The target was a TonB-dependent receptor from Alphaproteobacteria, or possibly one domain of it: MADRFSAHADSPEAPATAPYPIVPSDTVELPQVPKGIYVGTGGDLTLRGMRGSADVTYRNLPDASYIAVRAQYVRATGTTATNLIAEA

The starting binder was a nanobody of 121 residues, numbered here sequentially: QVQLQESGGGLEQPGGSLRLSCATSGVDIRDVFIGWYRQAPGKQRELVATFTLRGVAFYADFVEGRFTISRDNAKNTVYLQMNGLRPEDTAVYYCHALEIYWESGDYSSYWGQGTQVTVSS

Computed backbone of the complex, before any changes:
Amino acid sequence: MADRFSAHADSPEAPATAPYPIVPSDTVELPQVPKGIYVGTGGDLTLRGMRGSADVTYRNLPDASYIAVRAQYVRATGTTATNLIAEA
Amino acid sequence: QVQLQESGGGLEQPGGSLRLSCATSGVDIRDVFIGWYRQAPGKQRELVATFTLRGVAFYADFVEGRFTISRDNAKNTVYLQMNGLRPEDTAVYYCHALEIYWESGDYSSYWGQGTQVTVSS
């Protein structure tokens, strides 16, 4: 149940900085644009940044790493890294 | 300097339980991603569970509710309670901390030496 309209000024229950697991999707953008992405299990990561006009692929990311990128999309195609956590 | 020291590994039977501990110094565990990875012989290292900077626990899918990550902030120590152990849980378990420097976007990664968990009948 979305109750953001029940908050008069904004959504005080919105997780302003709460982390969430990323579900890669070729078509659905991230629910919140993160400050960066924790990469739990390494591999490739294909994403589109907030101001990007095209997808970018980071290759060979190490386990337990962090990428400081404000991603709008994390694509299922071209992403082999897993256990991705958005740090919003 | 940051140090991570694991303990609590050992030999257990299927269905059994173990509790791993990670005593941490040189960084406040509330200020880092901190949790557990494992590596079985011949396999790639994989995430088991981690706390984020906001203290939210995330688990890899294979955990299936059998393991619980917890922490004692006063002791600067993170735990992994492992229940319902299976032979496929046999691995070296590593404590890991990730410190993010928000101004630059850089990070530091710290690994413990590992503790062996063996599950066999």
């Amino acid at each position: 149940m979305a109750d953001r309209f029940s908050a008069h000024a904004d959504s005080p229950e919105a997780p302003a900085t709460a982390p969430y697991p990323i579900v890669p999707s070729d078509t659905v953008e991230l629910p919140q644009v993160p400050k960066g992405i924790y990469v739990g299990t390494g591999g490739d990561l294909t994403l589109r940044g907030m101001r990007g006009s095209a997808d970018v692929t980071y290759r060979n990311l190490p386990d337990a790493s962090y990428i400081a990128v404000r991603a709008q999309y994390v694509r299922a195609t071209g992403t082999t890294a897993t256990n991705l956590i958005a740090e919003a | 300097q940051v140090q991570l020291q694991e303990s609590g590994g050992g030999l257990e039977q299927p269905g059994g339980s173990l509790r791993l501990s990670c005593a941490t110094s040189g960084v406040d565990i509330r200020d880092v991603f901190i949790g557990w990875y494992r590596q079985a012989p011949g396999k790639q290292r994989e995430l088991v569970a981690t706390f984020t900077l906001r203290g939210v626990a995330f688990y890899a899918d294979f955990v299936e509710g059998r393991f619980t990550i917890s922490r004692d902030n006063a002791k600067n120590t993170v735990y992994l309670q492992m229940n319902g152990l299976r032979p496929e849980d046999t691995a070296v378990y590593y404590c890991h901390a990730l410190e993010i420097y928000w101004e630059s976007g850089d990070y530091s990664s710290y690994w413990g030496q590992g503790t062996q968990v063996t599950v066999s009948s």

Let's begin with the site. The target's strands presented Tyr38, Tyr66, Ile85 and Glu87, with Pro19 on a nearby loop. The nanobody met them with all three CDRs, while its framework supplied hydrogen bonds from Tyr37 and a salt bridge from Arg45 to target Asp63. All structures and outcomes here were computed, with no experiment behind them.

## Step 1: Leu53Ile/Arg54Ser

In CDR2, Leu53 grazed target Glu87 and Arg54 rested on target Pro19. Leu53Ile/Arg54Ser was a predicted improvement on the start and became the current lead. Ile53 made no lasting contact, and Ser54 only brushed the target's Pro19 loop. Shedding a long, flexible side chain may have helped, but neither mutation was tested alone.

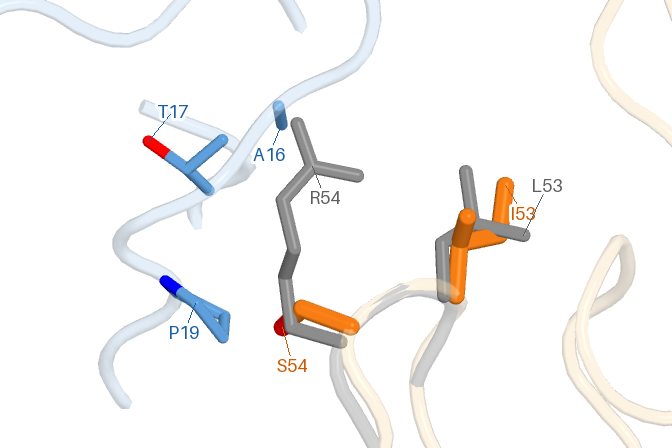
Leu53Ile/Arg54Ser near target Ala16, Thr17 and Pro19, with old side chains gray, new ones orange and target residues blue. Here and below, any dashes link polar atoms that lie close in one sampled model; the text goes by what most predictions agree on, which may be fewer bonds.

## Step 2: Phe33Val

Phe33 in CDR1 lay against target Tyr38 and Glu87. Carrying Phe33Val, the binder was predicted to bind far less readily than the lead. Valine kept only Tyr38, and several CDR2 contacts disappeared, suggesting that the ring had helped seat the neighboring loop.

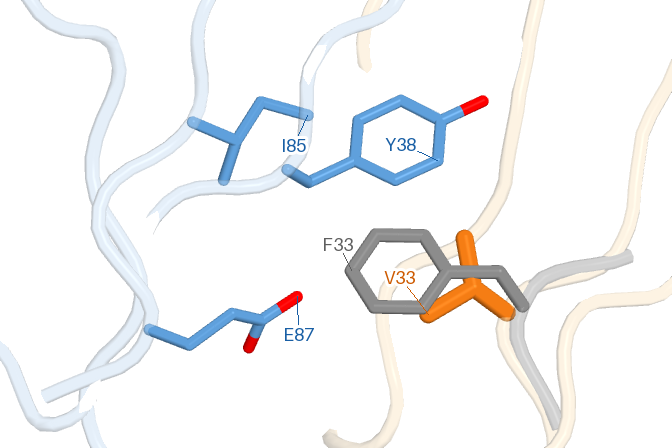
Phe33Val beside target Tyr38, Ile85 and Glu87.

## Step 3: Ser54Arg/His96Val

Ser54 skimmed the target's Pro19 loop, and His96 in CDR3 sat against target Ala64. With Ser54Arg/His96Val applied, expected binding fell sharply, and the binder could not be placed reliably. Since the starting design had accommodated Arg54, losing the histidine was the likelier cause.

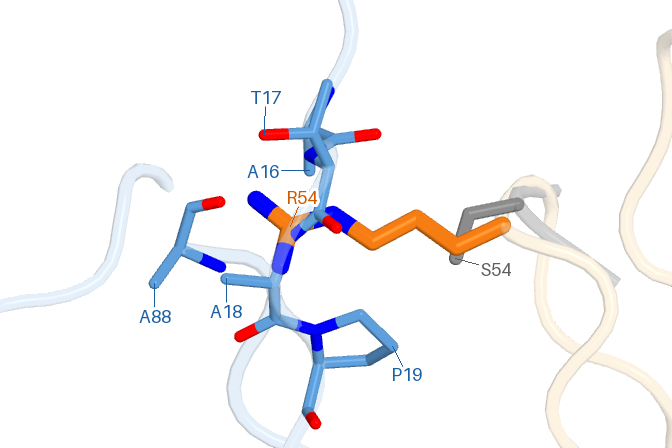
Ser54Arg laid onto the lead's pose, near target Ala16, Thr17, Ala18, Pro19 and Ala88.

## Step 4: Phe33Trp/Gly105Tyr

Phe33 covered target Tyr38 and Glu87, while Gly105 in CDR3 just reached target Tyr66 and Ala68. Modeling suggested that Phe33Trp/Gly105Tyr cost much affinity. Trp33 added target Ile85 and a hydrogen bond to Glu87, and Tyr105 leaned on Ala68, but binder Thr50, Leu98 and Trp102 lost contacts. The added bulk may have disturbed the surrounding fit.

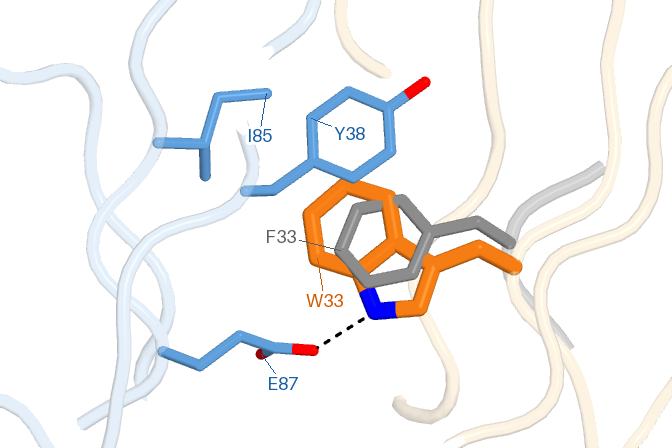
Phe33Trp beside target Tyr38, Ile85 and Glu87.

## Step 5: Val56Pro/Gly105Ser

Val56 in CDR2 touched target Pro19, and Gly105 grazed target Tyr66 and Ala68. The sequence containing Val56Pro/Gly105Ser was predicted to bind more loosely. Pro56 kept Pro19 and Ser105 still brushed Ala68, so the cost perhaps lay in the backbone, which both mutations restricted.

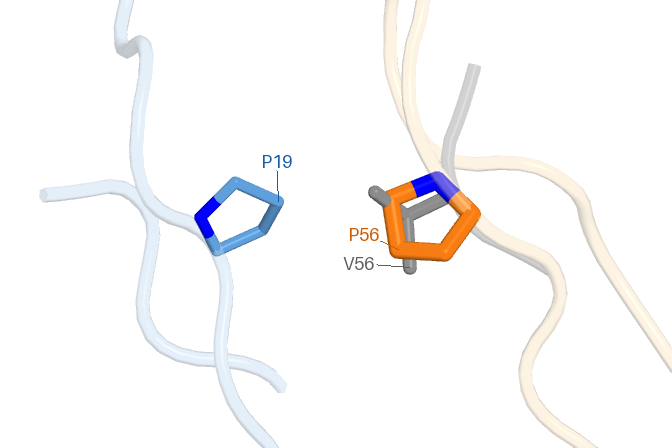
Val56Pro beside target Pro19.

## Step 6: Ile100Leu

Ile100 in CDR3 rested on target Tyr66. Ile100Leu brought essentially no predicted change and was not kept. Leucine met the same ring, as binder Leu98 now did too, so either branching pattern apparently served.

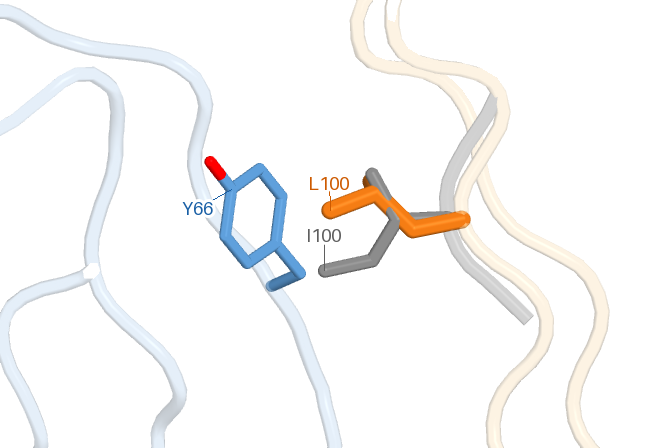
Ile100Leu beside target Tyr66.

## Step 7: Tyr59His/Tyr107Phe

Tyr59 in CDR2 grazed target Asn83, and Tyr107 in CDR3 lay across target Ser65 and Tyr66. Carrying Tyr59His/Tyr107Phe, the binder was expected to bind about as before, and the lead stood. His59 had no steady partner and binder Leu98 left target Tyr38, but Phe107 kept the tyrosine's contacts, suggesting that its hydroxyl was dispensable.

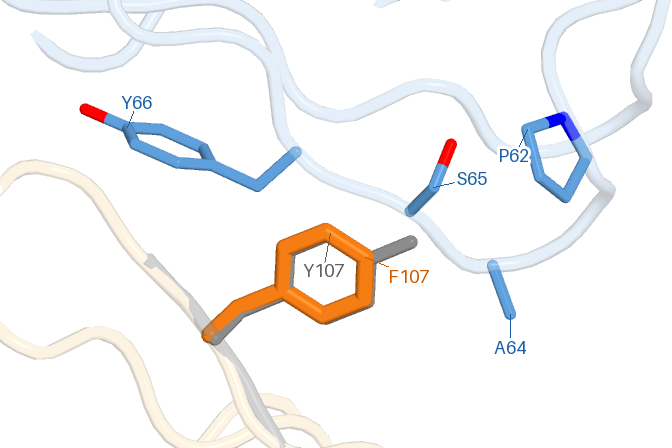
Tyr107Phe beside target Pro62, Ala64, Ser65 and Tyr66.

## Step 8: Thr50Ser/Tyr59Asn

Thr50 in CDR2 pressed on target Tyr38, while Tyr59 just reached target Asn83. With Thr50Ser/Tyr59Asn applied, predicted binding was greatly reduced. Ser50 hardly met Tyr38, and the framework lost its salt bridge and its packing against target Gly40. Threonine's methyl group may have steadied this face, though Asn59 could share the blame.

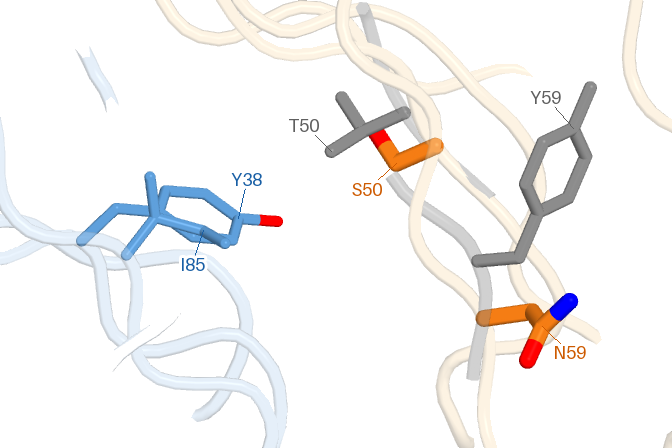
Thr50Ser/Tyr59Asn with target Tyr38 and Ile85.

## Step 9: Ser104Thr

Ser104 in CDR3 made no consistent contact with the target. Modeling suggested that the binder retained its affinity upon Ser104Thr, which was not carried forward. Threonine found no partner either, probably explaining the indifference.

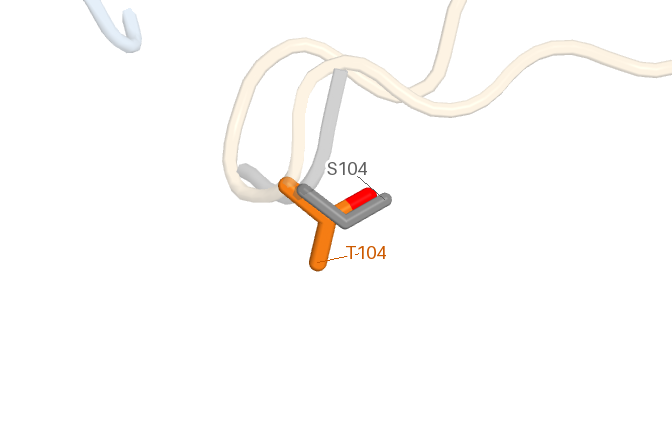
Ser104Thr, with no target residue near enough to draw.

## Step 10: Thr52Asp

Thr52 in CDR2 sat against target Pro19 and Ile85. The sequence containing Thr52Asp was predicted to bind more tightly and became the current lead. Asp52 kept Pro19 and traded Ile85 for target Glu87. Neighboring acids should repel, so that contact did not explain the gain, although new packing of binder Ile53 on target Ala16 may have contributed.

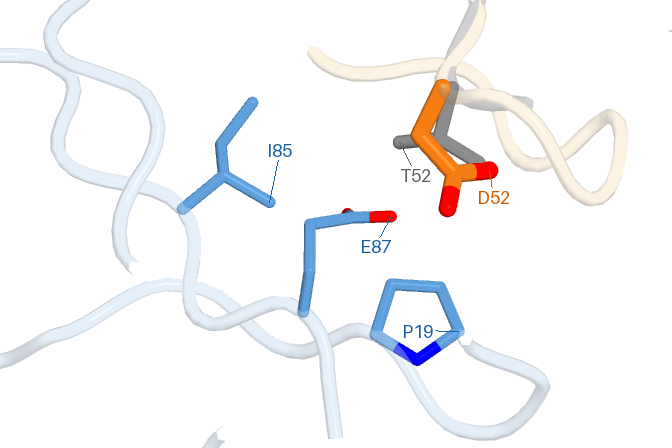
Thr52Asp beside target Pro19, Ile85 and Glu87.

## Step 11: Ile53Trp

Ile53 now rested on target Pro15 and Ala16. Ile53Trp was a predicted regression from the current lead. Tryptophan kept both partners and hydrogen-bonded to target Glu87 and the Ala16 backbone, while binder Trp102 exchanged target Lys35 for Glu87. Accommodating the large ring may have cost more than those bonds returned.

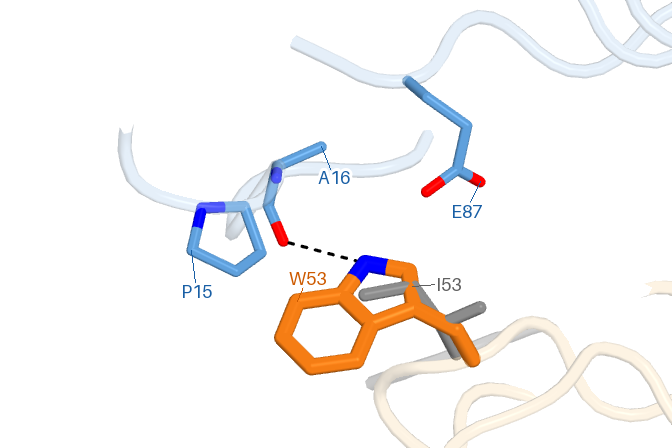
Ile53Trp beside target Pro15, Ala16 and Glu87.

## Step 12: Ser54Asn/Tyr107Ala

Ser54 brushed the target's Pro19 loop, and Tyr107 covered target Ser65 and Tyr66. Carrying Ser54Asn/Tyr107Ala, the binder was predicted to bind far less readily, and no trustworthy pose emerged. Phenylalanine had been tolerated at 107, so removing the ring was a plausible cause, though Asn54 was never tested separately.

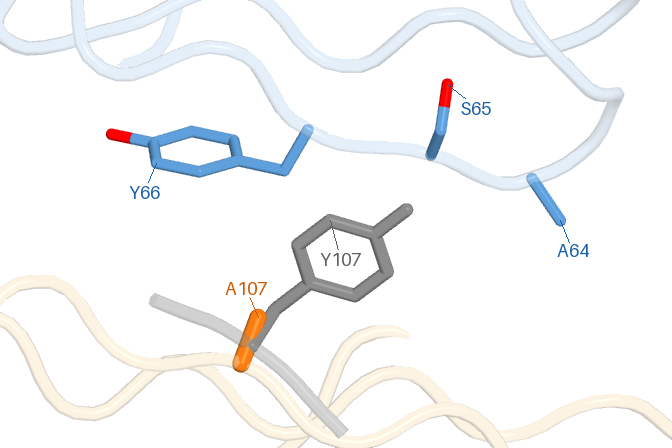
Tyr107Ala laid onto the lead's pose, near target Ala64, Ser65 and Tyr66.

## Step 13: Arg30Ser/Trp102Glu

Arg30 in CDR1 had no regular partner, whereas Trp102 in CDR3 touched target Lys35 and the stretch from Glu13 to Ala16. With Arg30Ser/Trp102Glu applied, predicted binding was enhanced, and this became the current lead. Ser30 stayed free, Glu102 only grazed Lys35, and binder Phe33 gained target Ile85, while Leu47 and Ile53 lost some packing. An acid may have suited the nearby lysine, but the credit belonged to the pair of mutations.

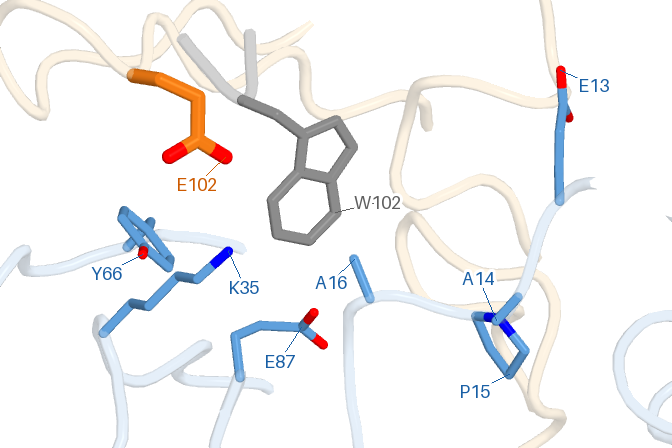
Trp102Glu with target Glu13 to Ala16, Lys35, Tyr66 and Glu87.

## Step 14: Ala57Trp/Ile100Tyr

Ala57 in CDR2 made no lasting contact, and Ile100 lay on target Tyr66. Modeling suggested a large loss of affinity upon Ala57Trp/Ile100Tyr. Trp57 found no partner and Tyr100 kept Tyr66, but the pose shifted, parting binder Phe33 from target Ile85 and binder Tyr107 from target Ser65. Either larger side chain could have forced the move.

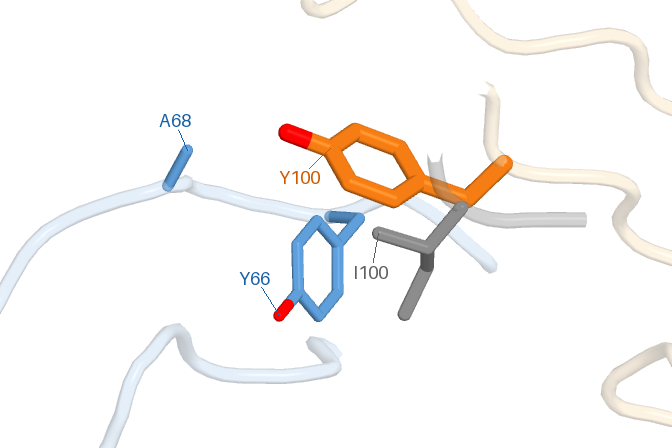
Ile100Tyr beside target Tyr66 and Ala68.

## Step 15: Asp52Ser/Ile53Leu

Asp52 touched target Pro19 and Glu87, and Ile53 just reached the latter. The sequence containing Asp52Ser/Ile53Leu was predicted to bind more loosely. Ser52 kept Pro19 and Leu53 settled against Glu87, but binder Arg45 lost its salt bridge. That loss may have outweighed any relief from separating the acids.

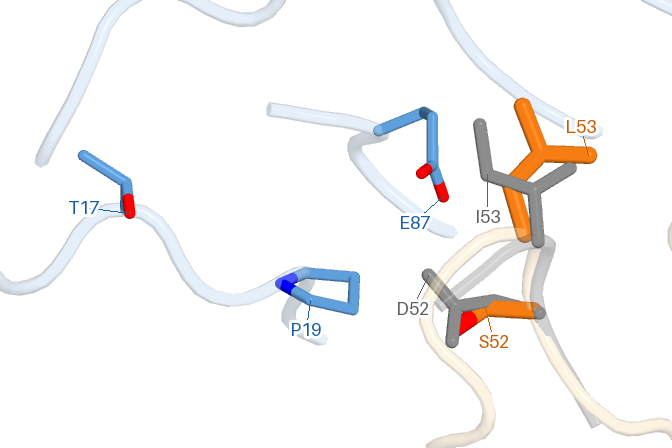
Asp52Ser/Ile53Leu beside target Thr17, Pro19 and Glu87.

## Step 16: Ala57Lys/Glu99Arg

Neither Ala57 in CDR2 nor Glu99 in CDR3 steadily touched the target. Ala57Lys/Glu99Arg was a large predicted regression. The new residues also lacked partners, and although binder Phe33 left target Ile85, the contacts explained little. Added positive charge or an altered CDR3 shape may have been responsible.

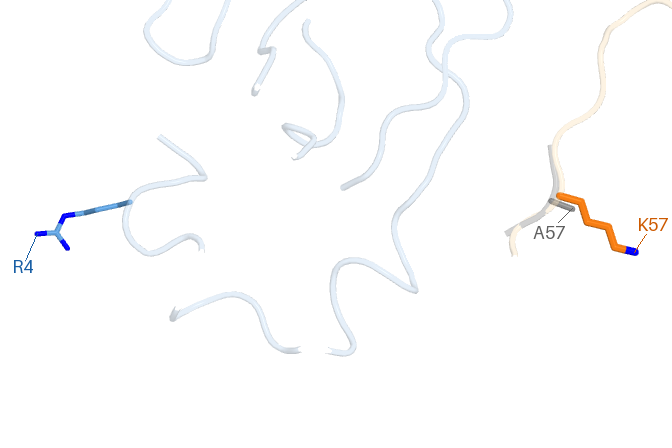
Ala57Lys with target Arg4.

## Step 17: Thr50Glu/Leu98Lys

Thr50 now lightly touched target Tyr38 and Ile85, while Leu98 in CDR3 nestled among target Tyr38, Ser65 and Tyr66. Carrying Thr50Glu/Leu98Lys, the binder was expected to bind far less readily, and its placement became uncertain. Burying charges against this largely nonpolar patch was probably too costly.

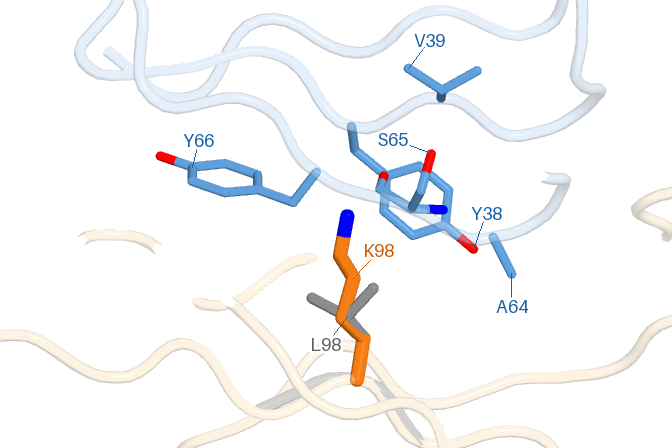
Leu98Lys laid onto the lead's pose, near target Tyr38, Val39, Ala64, Ser65 and Tyr66.

## Step 18: Phe58Trp

Phe58 in CDR2 fitted against target Pro19, Tyr20, Pro21 and Ile85. With Phe58Trp applied, computed binding dropped steeply. Tryptophan kept those partners, but binder Phe33 lost target Ile85 and binder Asp52 lost target Glu87, as though the larger ring had wedged its neighbors away.

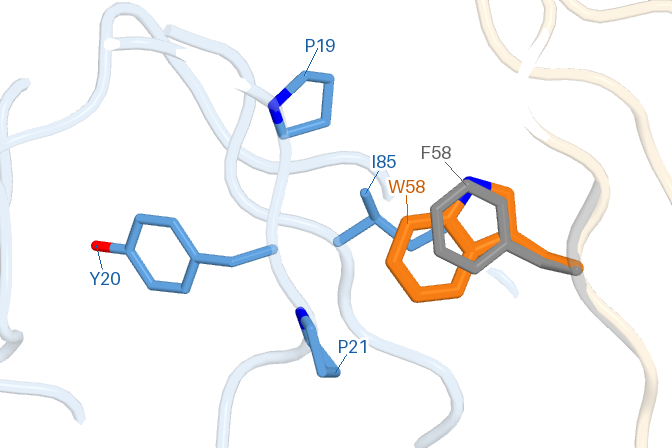
Phe58Trp beside target Pro19, Tyr20, Pro21 and Ile85.

## What this target wanted

The best design came from step 13, carried Arg30Ser/Thr52Asp/Leu53Ile/Arg54Ser/Trp102Glu, and was predicted to bind far better than the start: QVQLQESGGGLEQPGGSLRLSCATSGVDISDVFIGWYRQAPGKQRELVATFDISGVAFYADFVEGRFTISRDNAKNTVYLQMNGLRPEDTAVYYCHALEIYEESGDYSSYWGQGTQVTVSS

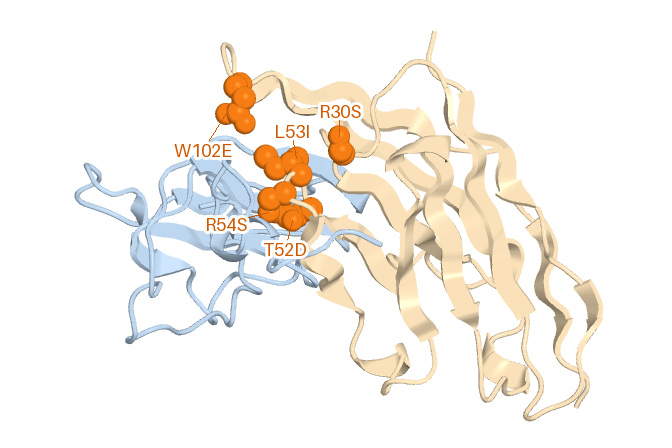
The final complex, with the target pale blue, the binder pale orange and the mutated side chains as orange spheres.

So what should we take away? The predictions favored a closely fitted nonpolar core: binder Phe33 and Leu98 on target Tyr38, and binder Phe58 between the target's Pro19 loop and Ile85. Against target Tyr66, they accepted isoleucine or leucine at binder position 100 and tyrosine or phenylalanine at 107. Every lead also kept Thr50, Val56, His96 and the framework's Tyr37 and Arg45, though those last two were never mutated.

Around that core, the predictions favored a binder with Asp52, Ile53 together with Ser54, and Ser30 together with Glu102, making a less bulky, more acidic rim. They disfavored variants that removed the rings at 33 or 107, enlarged 33, 53, 58 or 100, put charges at 50 and 98, or added positive charge at 57 and 99. Many of those changes came in pairs, but the pattern suggested that preserving the core's fit mattered more than adding contacts.